User: A binder for this site has to cover greasy side chains without leaving the polar groups among them stranded. The target is an AMP-binding protein from Mycobacteriales, possibly just one domain, and the binder is an 88-residue miniprotein.

Target sequence: LHGGRVVVVPDEVTRSPQDFHALLVDERVSVLTQTPSAVAALSAQGLESVALLLGGEACPPEVVDRWAPGRVMINAYGPTE

Starting binder: MSASIKDADVRPDKDGNHVEIILTLEDGSTIRLILEFKDGELDDVYGEAENEKDQEFAEELADPLKEQLERAQEEGMPINIVKPISLN

Predicted structure:
């Protein structure tokens, strides 16, 4: 029995939002770690159970509005000093 | 709490009993979100911050993550974690 499985996604897949979305659905992903820019191009359809860990850049409000409802969404960024 | 996630890594334990999501913050410190499995099922999710100042943040991340993953598992979903090749 497996506890958890880690899926490593090649850049060519992440650069195709349609292919990336299909992989996430087909692999039954439960946690996605990615950048807001990469996620901005993705449909959230079929990914309602995915916890989202975003980093590397500030997350635009449009991405938050689309992805945050009903899921864990983590986007850590610092306040402006 | 001010934190930007600069990088993320995912380390499975070789026995499959632990998966660590390691978040590197902009100041270089880390938060570890630890997924523990027992008999192939998720048993616990908890956070450990390298620096005490980040420990509350680590717990704020881990608690709702645990609830979401437990719910997904109850619905028959596997716990599959996507590791990006790059966050940059």
């Amino acid at each position: 029995l497996h506890g958890g499985r880690v899926v490593v996604v090649p850049d060519e897949v992440t650069r195709s939002p349609q292919d990336f979305h299909a992989l996430l659905v087909d692999e039954r992903v439960s946690v996605l770690t990615q950048t807001p820019s990469a996620v901005a191009a993705l449909s959230a359809q079929g990914l309602e159970s995915v916890a989202l860990l975003l980093g590397g850049e500030a997350c635009p409000p449009e991405v938050v509005d689309r992805w945050a409802p009903g899921r864990v969404m983590i986007n850590a960024y610092g306040p402006t000093e | 709490m001010s934190a930007s996630i600069k990088d993320a890594d995912v380390r499975p334990d070789k026995d499959g009993n632990h998966v660590e999501i390691i978040l590197t913050l902009e100041d270089g410190s880390t938060i570890r979100l630890i997924l523990e499995f027992k008999d192939g099922e998720l048993d616990d999710v908890y956070g450990e911050a390298e620096n005490e100042k980040d420990q509350e943040f680590a717990e704020e991340l881990a608690d709702p993550l645990k609830e979401q993953l437990e719910r997904a598992q109850e619905e028959g979903m596997p716990i599959n974690i996507v590791k990006p090749i790059s966050l940059n």

What are the answers based on?

Expert: Both the structures and the binding verdicts are computed, not measured. Each variant carries swaps in the binder and is compared with the running best, initially the starting design.

User: Binder Leu69, in the helix, rests against target Ser30 and Val31. Categorise leucine 69 to phenylalanine: affinity-enhancing, affinity-reducing or affinity-neutral?

Expert: Strongly affinity-reducing, by prediction. No reliable bound arrangement emerges, so there are no new contacts to read. The rigid ring may be a poor fit where leucine sits.

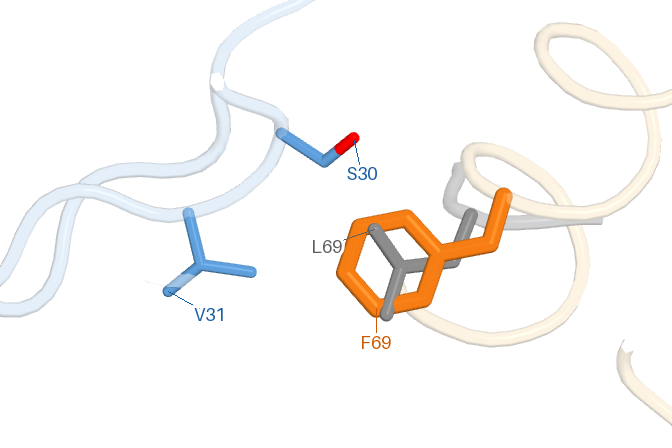
Leucine 69 to phenylalanine beside target Ser30 and Val31, with the old side chain gray, the new one orange and target residues blue. Here and below, any dashes link polar atoms that lie close in one sampled model; the text goes by what most predictions agree on, which may be fewer bonds.

User: Binder loop residue Ala3 only grazes target Ala76, Tyr77 and Gly78. In what direction, if any, would alanine 3 to tryptophan move binding?

Expert: Predicted binding stays about where it is. Tryptophan merely brushes target Ala76, so its large surface probably goes unused. The swap is not kept.

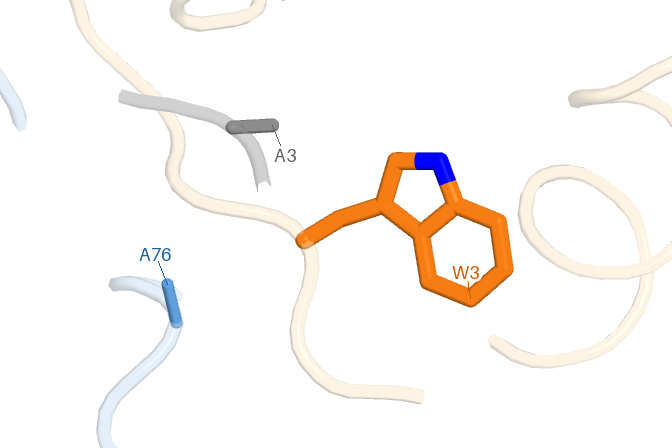
Alanine 3 to tryptophan near target Ala76.

User: Gln68, in the binder helix, hydrogen-bonds to the backbone of target Ser49, Val50 and Val72 and lies against Ala51, Arg71 and Val72. Is glutamine 68 to methionine likely to make the binder stickier?

Expert: No, it is predicted to be far less sticky, with no dependable pose. Methionine is similar in length but cannot donate side-chain hydrogen bonds, which plausibly leaves those backbone groups without a partner.

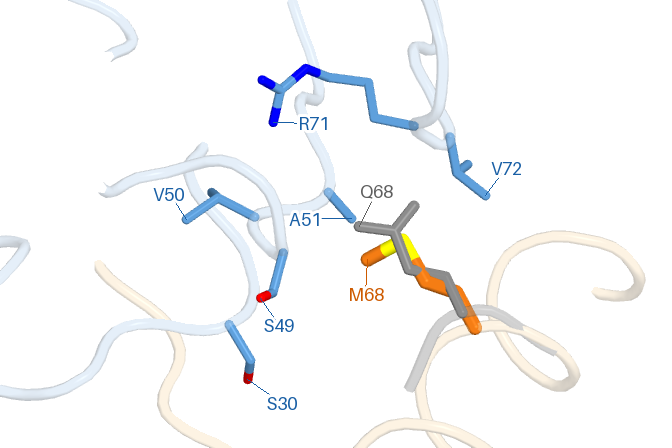
Glutamine 68 to methionine among target Ser49, Val50, Ala51, Arg71 and Val72.

User: In the binder's last strand, Lys83 touches target Val6 and pairs with the Val7 backbone, while Ile85, in the following loop, touches target Val8 and Val9. Do lysine 83 to asparagine and isoleucine 85 to leucine together impair binding?

Expert: No, they improve predicted binding, and this becomes the running best. Asn83 hydrogen-bonds to target Thr33, and Leu85 settles against target Thr33, Gln34 and Gly55. The binder's tail has changed partners and apparently fits better there, though neither swap can be credited alone.

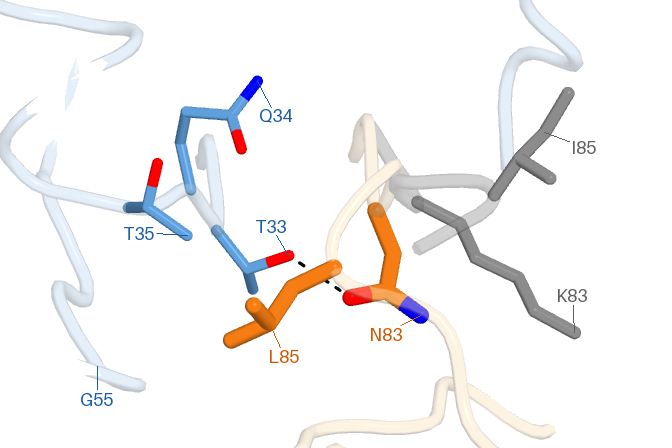
Lysine 83 to asparagine and isoleucine 85 to leucine by target Thr33, Gln34, Thr35 and Gly55, with the old binder laid onto the new pose.

User: Between those two, binder Pro84 now leans on target Leu32. Does binding get worse or better with proline 84 to alanine?

Expert: Much better, the prediction says, so this is the new running best. The backbones of binder Ala84 and Leu85 both hydrogen-bond with target Thr33, and Leu85 also reaches target Thr35. Proline has no backbone NH and restricts the chain's shape, so replacing it probably lets the strand pairing continue.

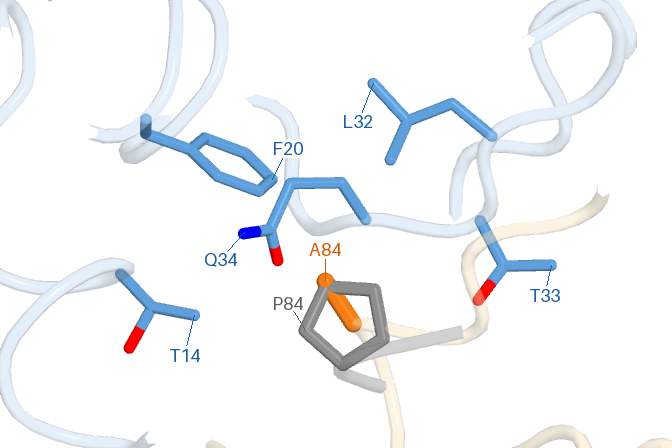
Proline 84 to alanine near target Leu32, Thr33 and Gln34.

User: Binder loop residue Asp39 has no lasting target contact, Gln68 bonds to the backbone of target Ser49 and Val72, and binder loop residue Met77 lies on target Arg28. Predict the effect on complex formation of aspartate 39 to tryptophan, glutamine 68 to tyrosine and methionine 77 to tyrosine.

Expert: Complex formation is predicted to be heavily disfavoured. Trp39 finds no steady partner, Tyr68 bonds to the backbone of target Glu48, Ser49 and Val50, and Tyr77 sits on target Ser49 instead of Arg28. A backbone bond between binder Gly16 and target Gly4 disappears. The added bulk may unsettle the fit, but no single swap can be blamed.

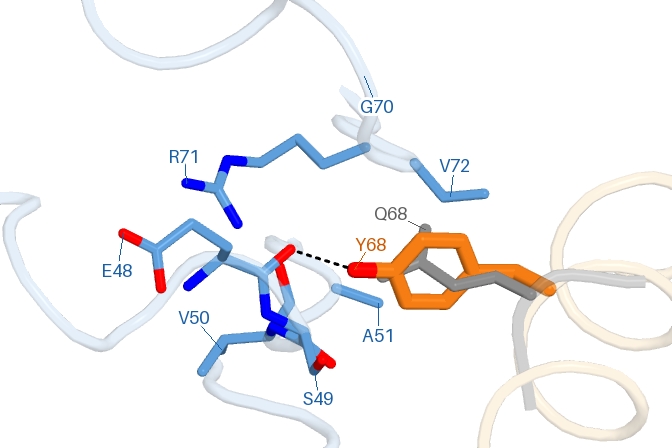
Glutamine 68 to tyrosine among target Glu48, Ser49, Val50, Arg71 and Val72.

User: Binder Met1 skims target Thr80, and helix residue Leu61 touches target Ile74. Binder strand residue Val82 nestles among target Val7, Val9, Phe20, Leu24, Val29 and Leu32. How would you categorise methionine 1 to serine, leucine 61 to valine and valine 82 to leucine?

Expert: Affinity-enhancing in the model, and all three enter the running best. Ser1 makes no steady contact, Val61 still meets target Ile74, and Leu82 keeps the same hydrophobic neighbours except Leu24. Binder Asn80 gains hydrogen bonds to target Arg5 and the Arg28 backbone. Leucine may seat the strand better, although its contribution is not isolated.

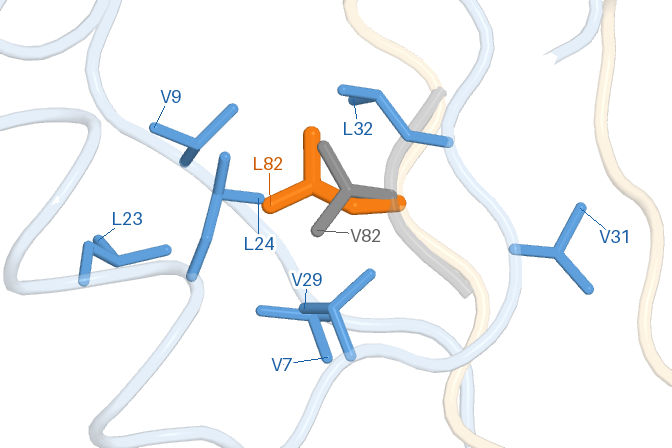
Valine 82 to leucine among target Val7, Val9, Leu24, Val29 and Leu32.

User: Glu60, in the binder helix, has no regular target partner, while Gln68 still bonds to target Ser49 and Val72. Which way, if any, would glutamate 60 to tyrosine plus glutamine 68 to histidine move binding?

Expert: Neither way appreciably, as modelled, so the running best stands. Tyr60 hardly reaches target Ile74, and His68 bonds to the backbone of target Ser30 and Ser49. Histidine is polar and fairly compact, which may let it stand in for glutamine.

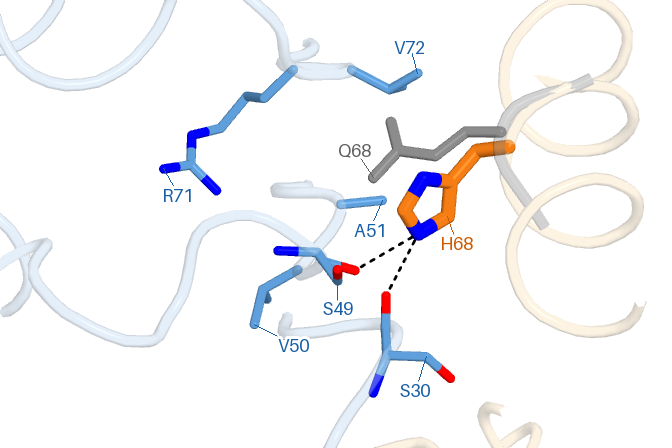
Glutamine 68 to histidine near target Ser30, Ser49, Ala51 and Val72.

User: Three binder strand residues: Val10 touches target Val6, Phe37 covers target Gly3 and Gly4, and Asn80 bonds to target Arg5 and the backbone of Glu27, Arg28, Ser30 and Val31. Are valine 10 to serine, phenylalanine 37 to tyrosine and asparagine 80 to serine likely to make it stickier?

Expert: No, much less sticky is the prediction. Ser10 and Tyr37 keep their neighbours, while Ser80 preserves the strand pairing but loses the bonds to target Arg5 and Glu27. Binder Pro12 also leaves target Val6. Extra hydroxyls at nonpolar contacts could be costly to bury, but the cause is unresolved.

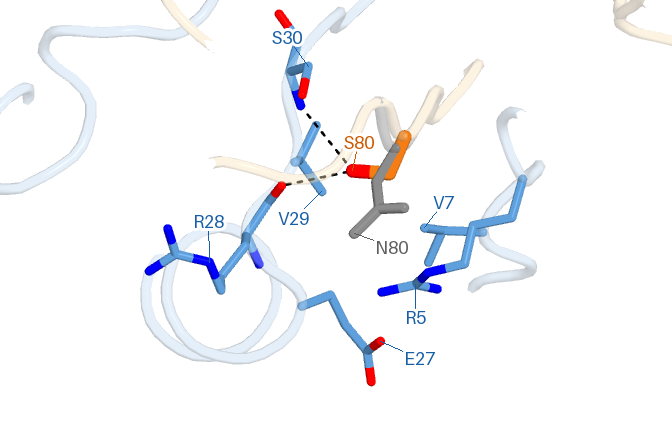
Asparagine 80 to serine near target Arg5, Glu27, Arg28 and Ser30.

User: Binder helix residue Pro64 grazes target Val72. Binder strand residue Ile81 pairs with the backbone of target Arg5 and Val7 and touches Val31. Do proline 64 to alanine and isoleucine 81 to phenylalanine impair binding?

Expert: Yes, predicted binding is impaired. Ala64 remains marginal, and Phe81 spreads onto target Gly4 and Val6, while binder Val19 and Val10 lose their respective contacts with those residues. The ring may displace its neighbours rather than fill empty space.

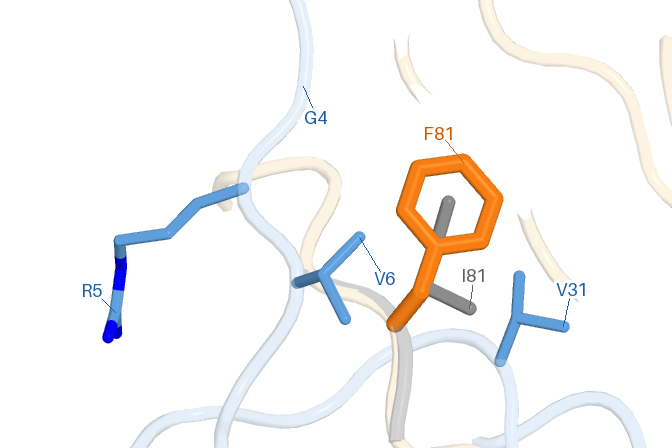
Isoleucine 81 to phenylalanine beside target Gly4, Arg5, Val6 and Val31.

User: Binder strand residue Pro12 touches target Val6, Glu60 lacks a partner, and Asn80 holds its bonds around target Arg5 and Arg28. Is binding worse or better with proline 12 to glutamine, glutamate 60 to tyrosine and asparagine 80 to valine?

Expert: Most likely neither, according to the prediction. Gln12 still touches target Val6, and Tyr60 meets target Ile74. Val80 retains the backbone pairing and lies against target Arg5, Arg28 and Val29, perhaps offsetting the lost side-chain bonds.

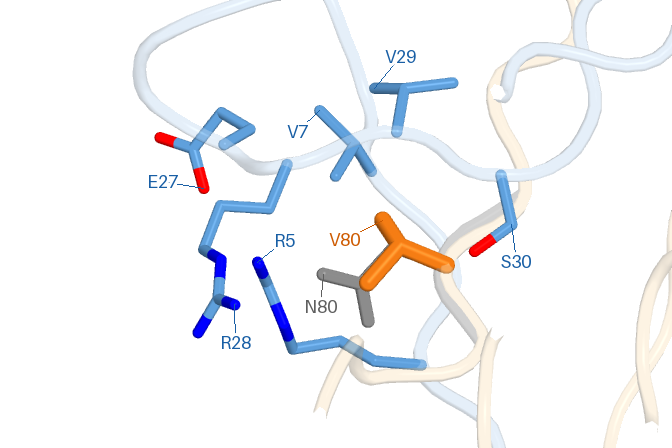
Asparagine 80 to valine near target Arg5, Arg28, Val29 and Ser30.

User: In the binder helix, Gln68 bonds to target Ser49 and Val72, and Ala72 makes no consistent contact. Predict how glutamine 68 to histidine with alanine 72 to leucine affects complex formation.

Expert: It is predicted to be essentially unaffected. His68 bonds to the backbone of target Ser49, and Leu72 reaches target Ser30, but binder Gly76 loses its bond to target Arg28. The gains and losses may cancel.

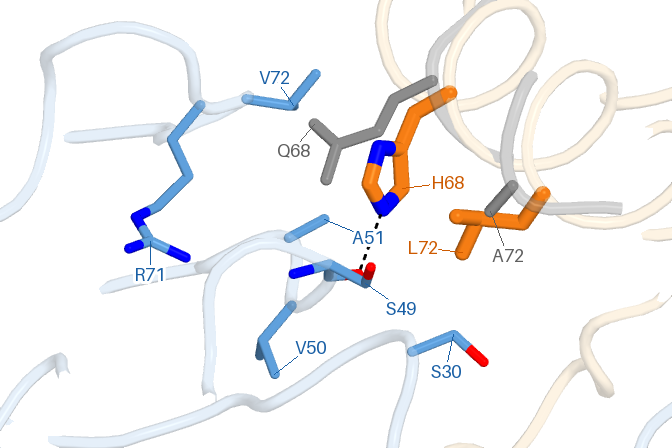
Glutamine 68 to histidine and alanine 72 to leucine near target Ser30, Ser49 and Val72.

User: Binder Asn80 bonds to target Arg5 and the Glu27 and Arg28 backbone. How would you categorise asparagine 80 to valine alone?

Expert: Affinity-neutral, by prediction, so asparagine stays. Valine again rests on target Arg5, Arg28 and Val29 and pairs with Ser30 and Val31. Asparagine's side-chain bonds therefore look replaceable, and their loss alone is unlikely to explain the variant containing Ser80.

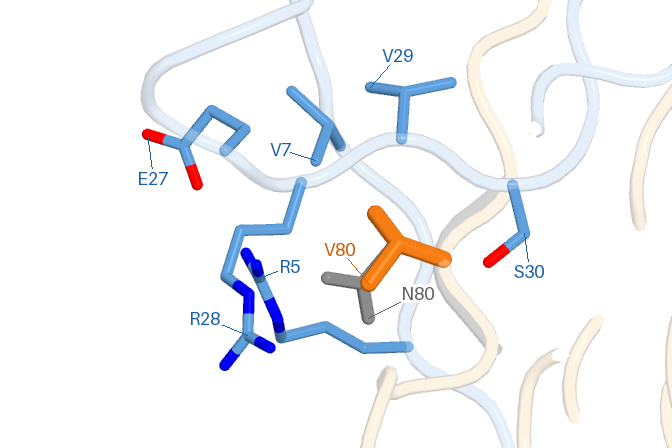
Asparagine 80 to valine beside target Arg5, Glu27, Arg28 and Val29.

User: Binder Leu69 touches target Val31, and binder Leu85 pairs with target Thr33 while covering Gln34, Thr35 and Gly55. In what direction, if any, would leucine 69 to glutamine and leucine 85 to histidine move binding?

Expert: Steeply downward in the prediction, which yields no trustworthy complex. Two nonpolar contact residues turn polar at once, and either or both could be responsible.

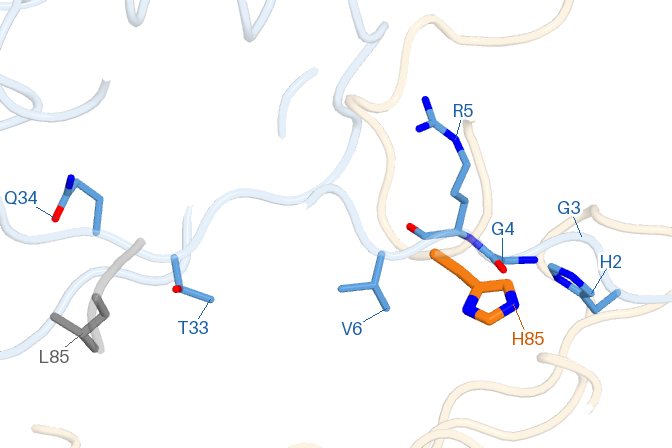
Leucine 85 to histidine with target Val6, Thr33 and Gln34, the variant laid onto the earlier design's pose.

User: Binder strand residue Lys6 brushes target Gly56, Leu69 touches target Val31, and Met77 lies on target Arg28. Would lysine 6 to leucine, leucine 69 to isoleucine and methionine 77 to glutamate make the binder stickier?

Expert: No, it is expected to be less sticky. Leu6 stays peripheral, Glu77 forms a salt bridge with target Arg28, and Ile69 scarcely reaches target Val31. Binder Pro78 loses its bond to target Ser30. The charge pair may be too little to repay looser packing.

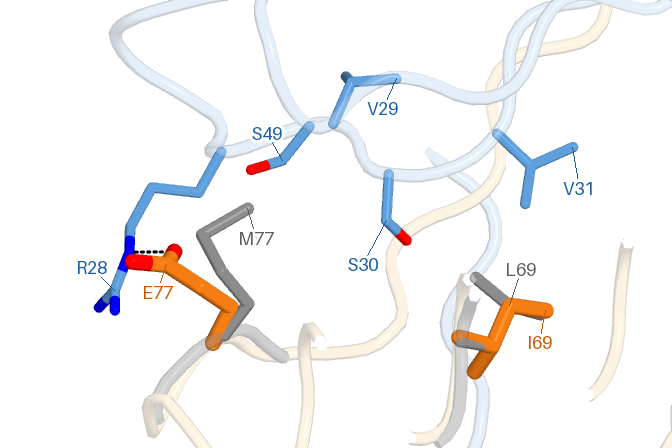
Methionine 77 to glutamate and leucine 69 to isoleucine near target Arg28, Ser30 and Val31.

User: Binder Phe37 covers target Gly3 and Gly4, and binder Leu85 lies across target Thr33, Gln34, Thr35 and Gly55. Do phenylalanine 37 to leucine and leucine 85 to glutamine impair binding?

Expert: Yes, predicted binding is severely impaired. Leu37 still touches both glycines, while Gln85 keeps its backbone pairing but no longer packs against target Thr33 or Thr35. Reduced nonpolar coverage is a plausible cause, at either position.

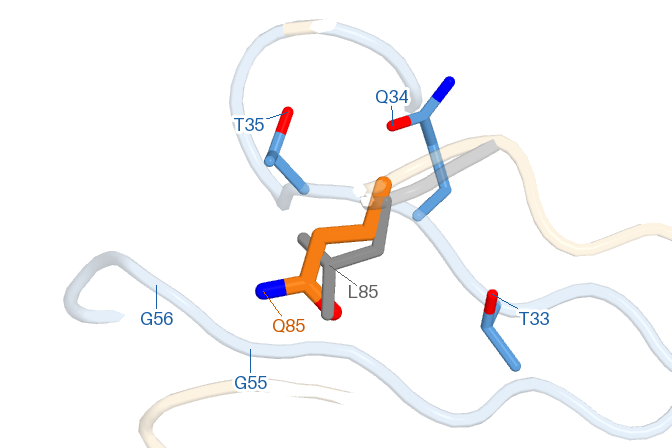
Leucine 85 to glutamine by target Thr33, Gln34, Thr35 and Gly55.

User: Which design comes out best overall?

Expert: The one carrying Ser1, Val61, Leu82, Asn83, Ala84 and Leu85. It is predicted to bind far better than the start, with a confidently modelled interface.

Final binder: SSASIKDADVRPDKDGNHVEIILTLEDGSTIRLILEFKDGELDDVYGEAENEKDQEFAEEVADPLKEQLERAQEEGMPINILNALSLN

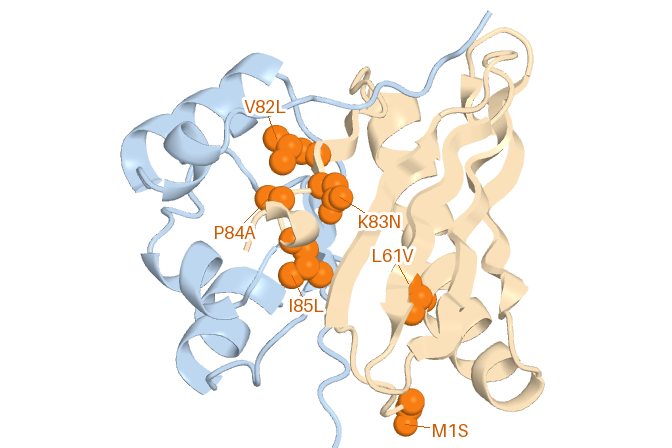
The whole final complex, with the target pale blue, the binder pale orange and side chains that differ from the start as orange spheres.

User: What does this target want from a binder?

Expert: The predictions favor a segment, binder positions 79 to 85, that pairs its backbone with target Arg5 and Val7 on one side and Ser30, Val31 and Thr33 on the other. Alanine at 84 in place of proline is the clearest single gain. Position 80 accepts asparagine or valine.

On evidence from combined swaps, they also favor isoleucine at 81, leucine at 82 in the hydrophobic cluster around target Phe20, asparagine at 83 against Thr33, and leucine at 85. In the helix, they favor a compact hydrogen-bond donor at 68, glutamine or histidine, and leucine at 69 against target Val31.

They argue against methionine at 68 and phenylalanine at 69. Less certainly, they disfavor large rings at 68 or 81, polar residues at 69 or 85, and changes to Val10 and Phe37. Extra bulk at peripheral positions such as 3 and 60 brings no evident predicted gain.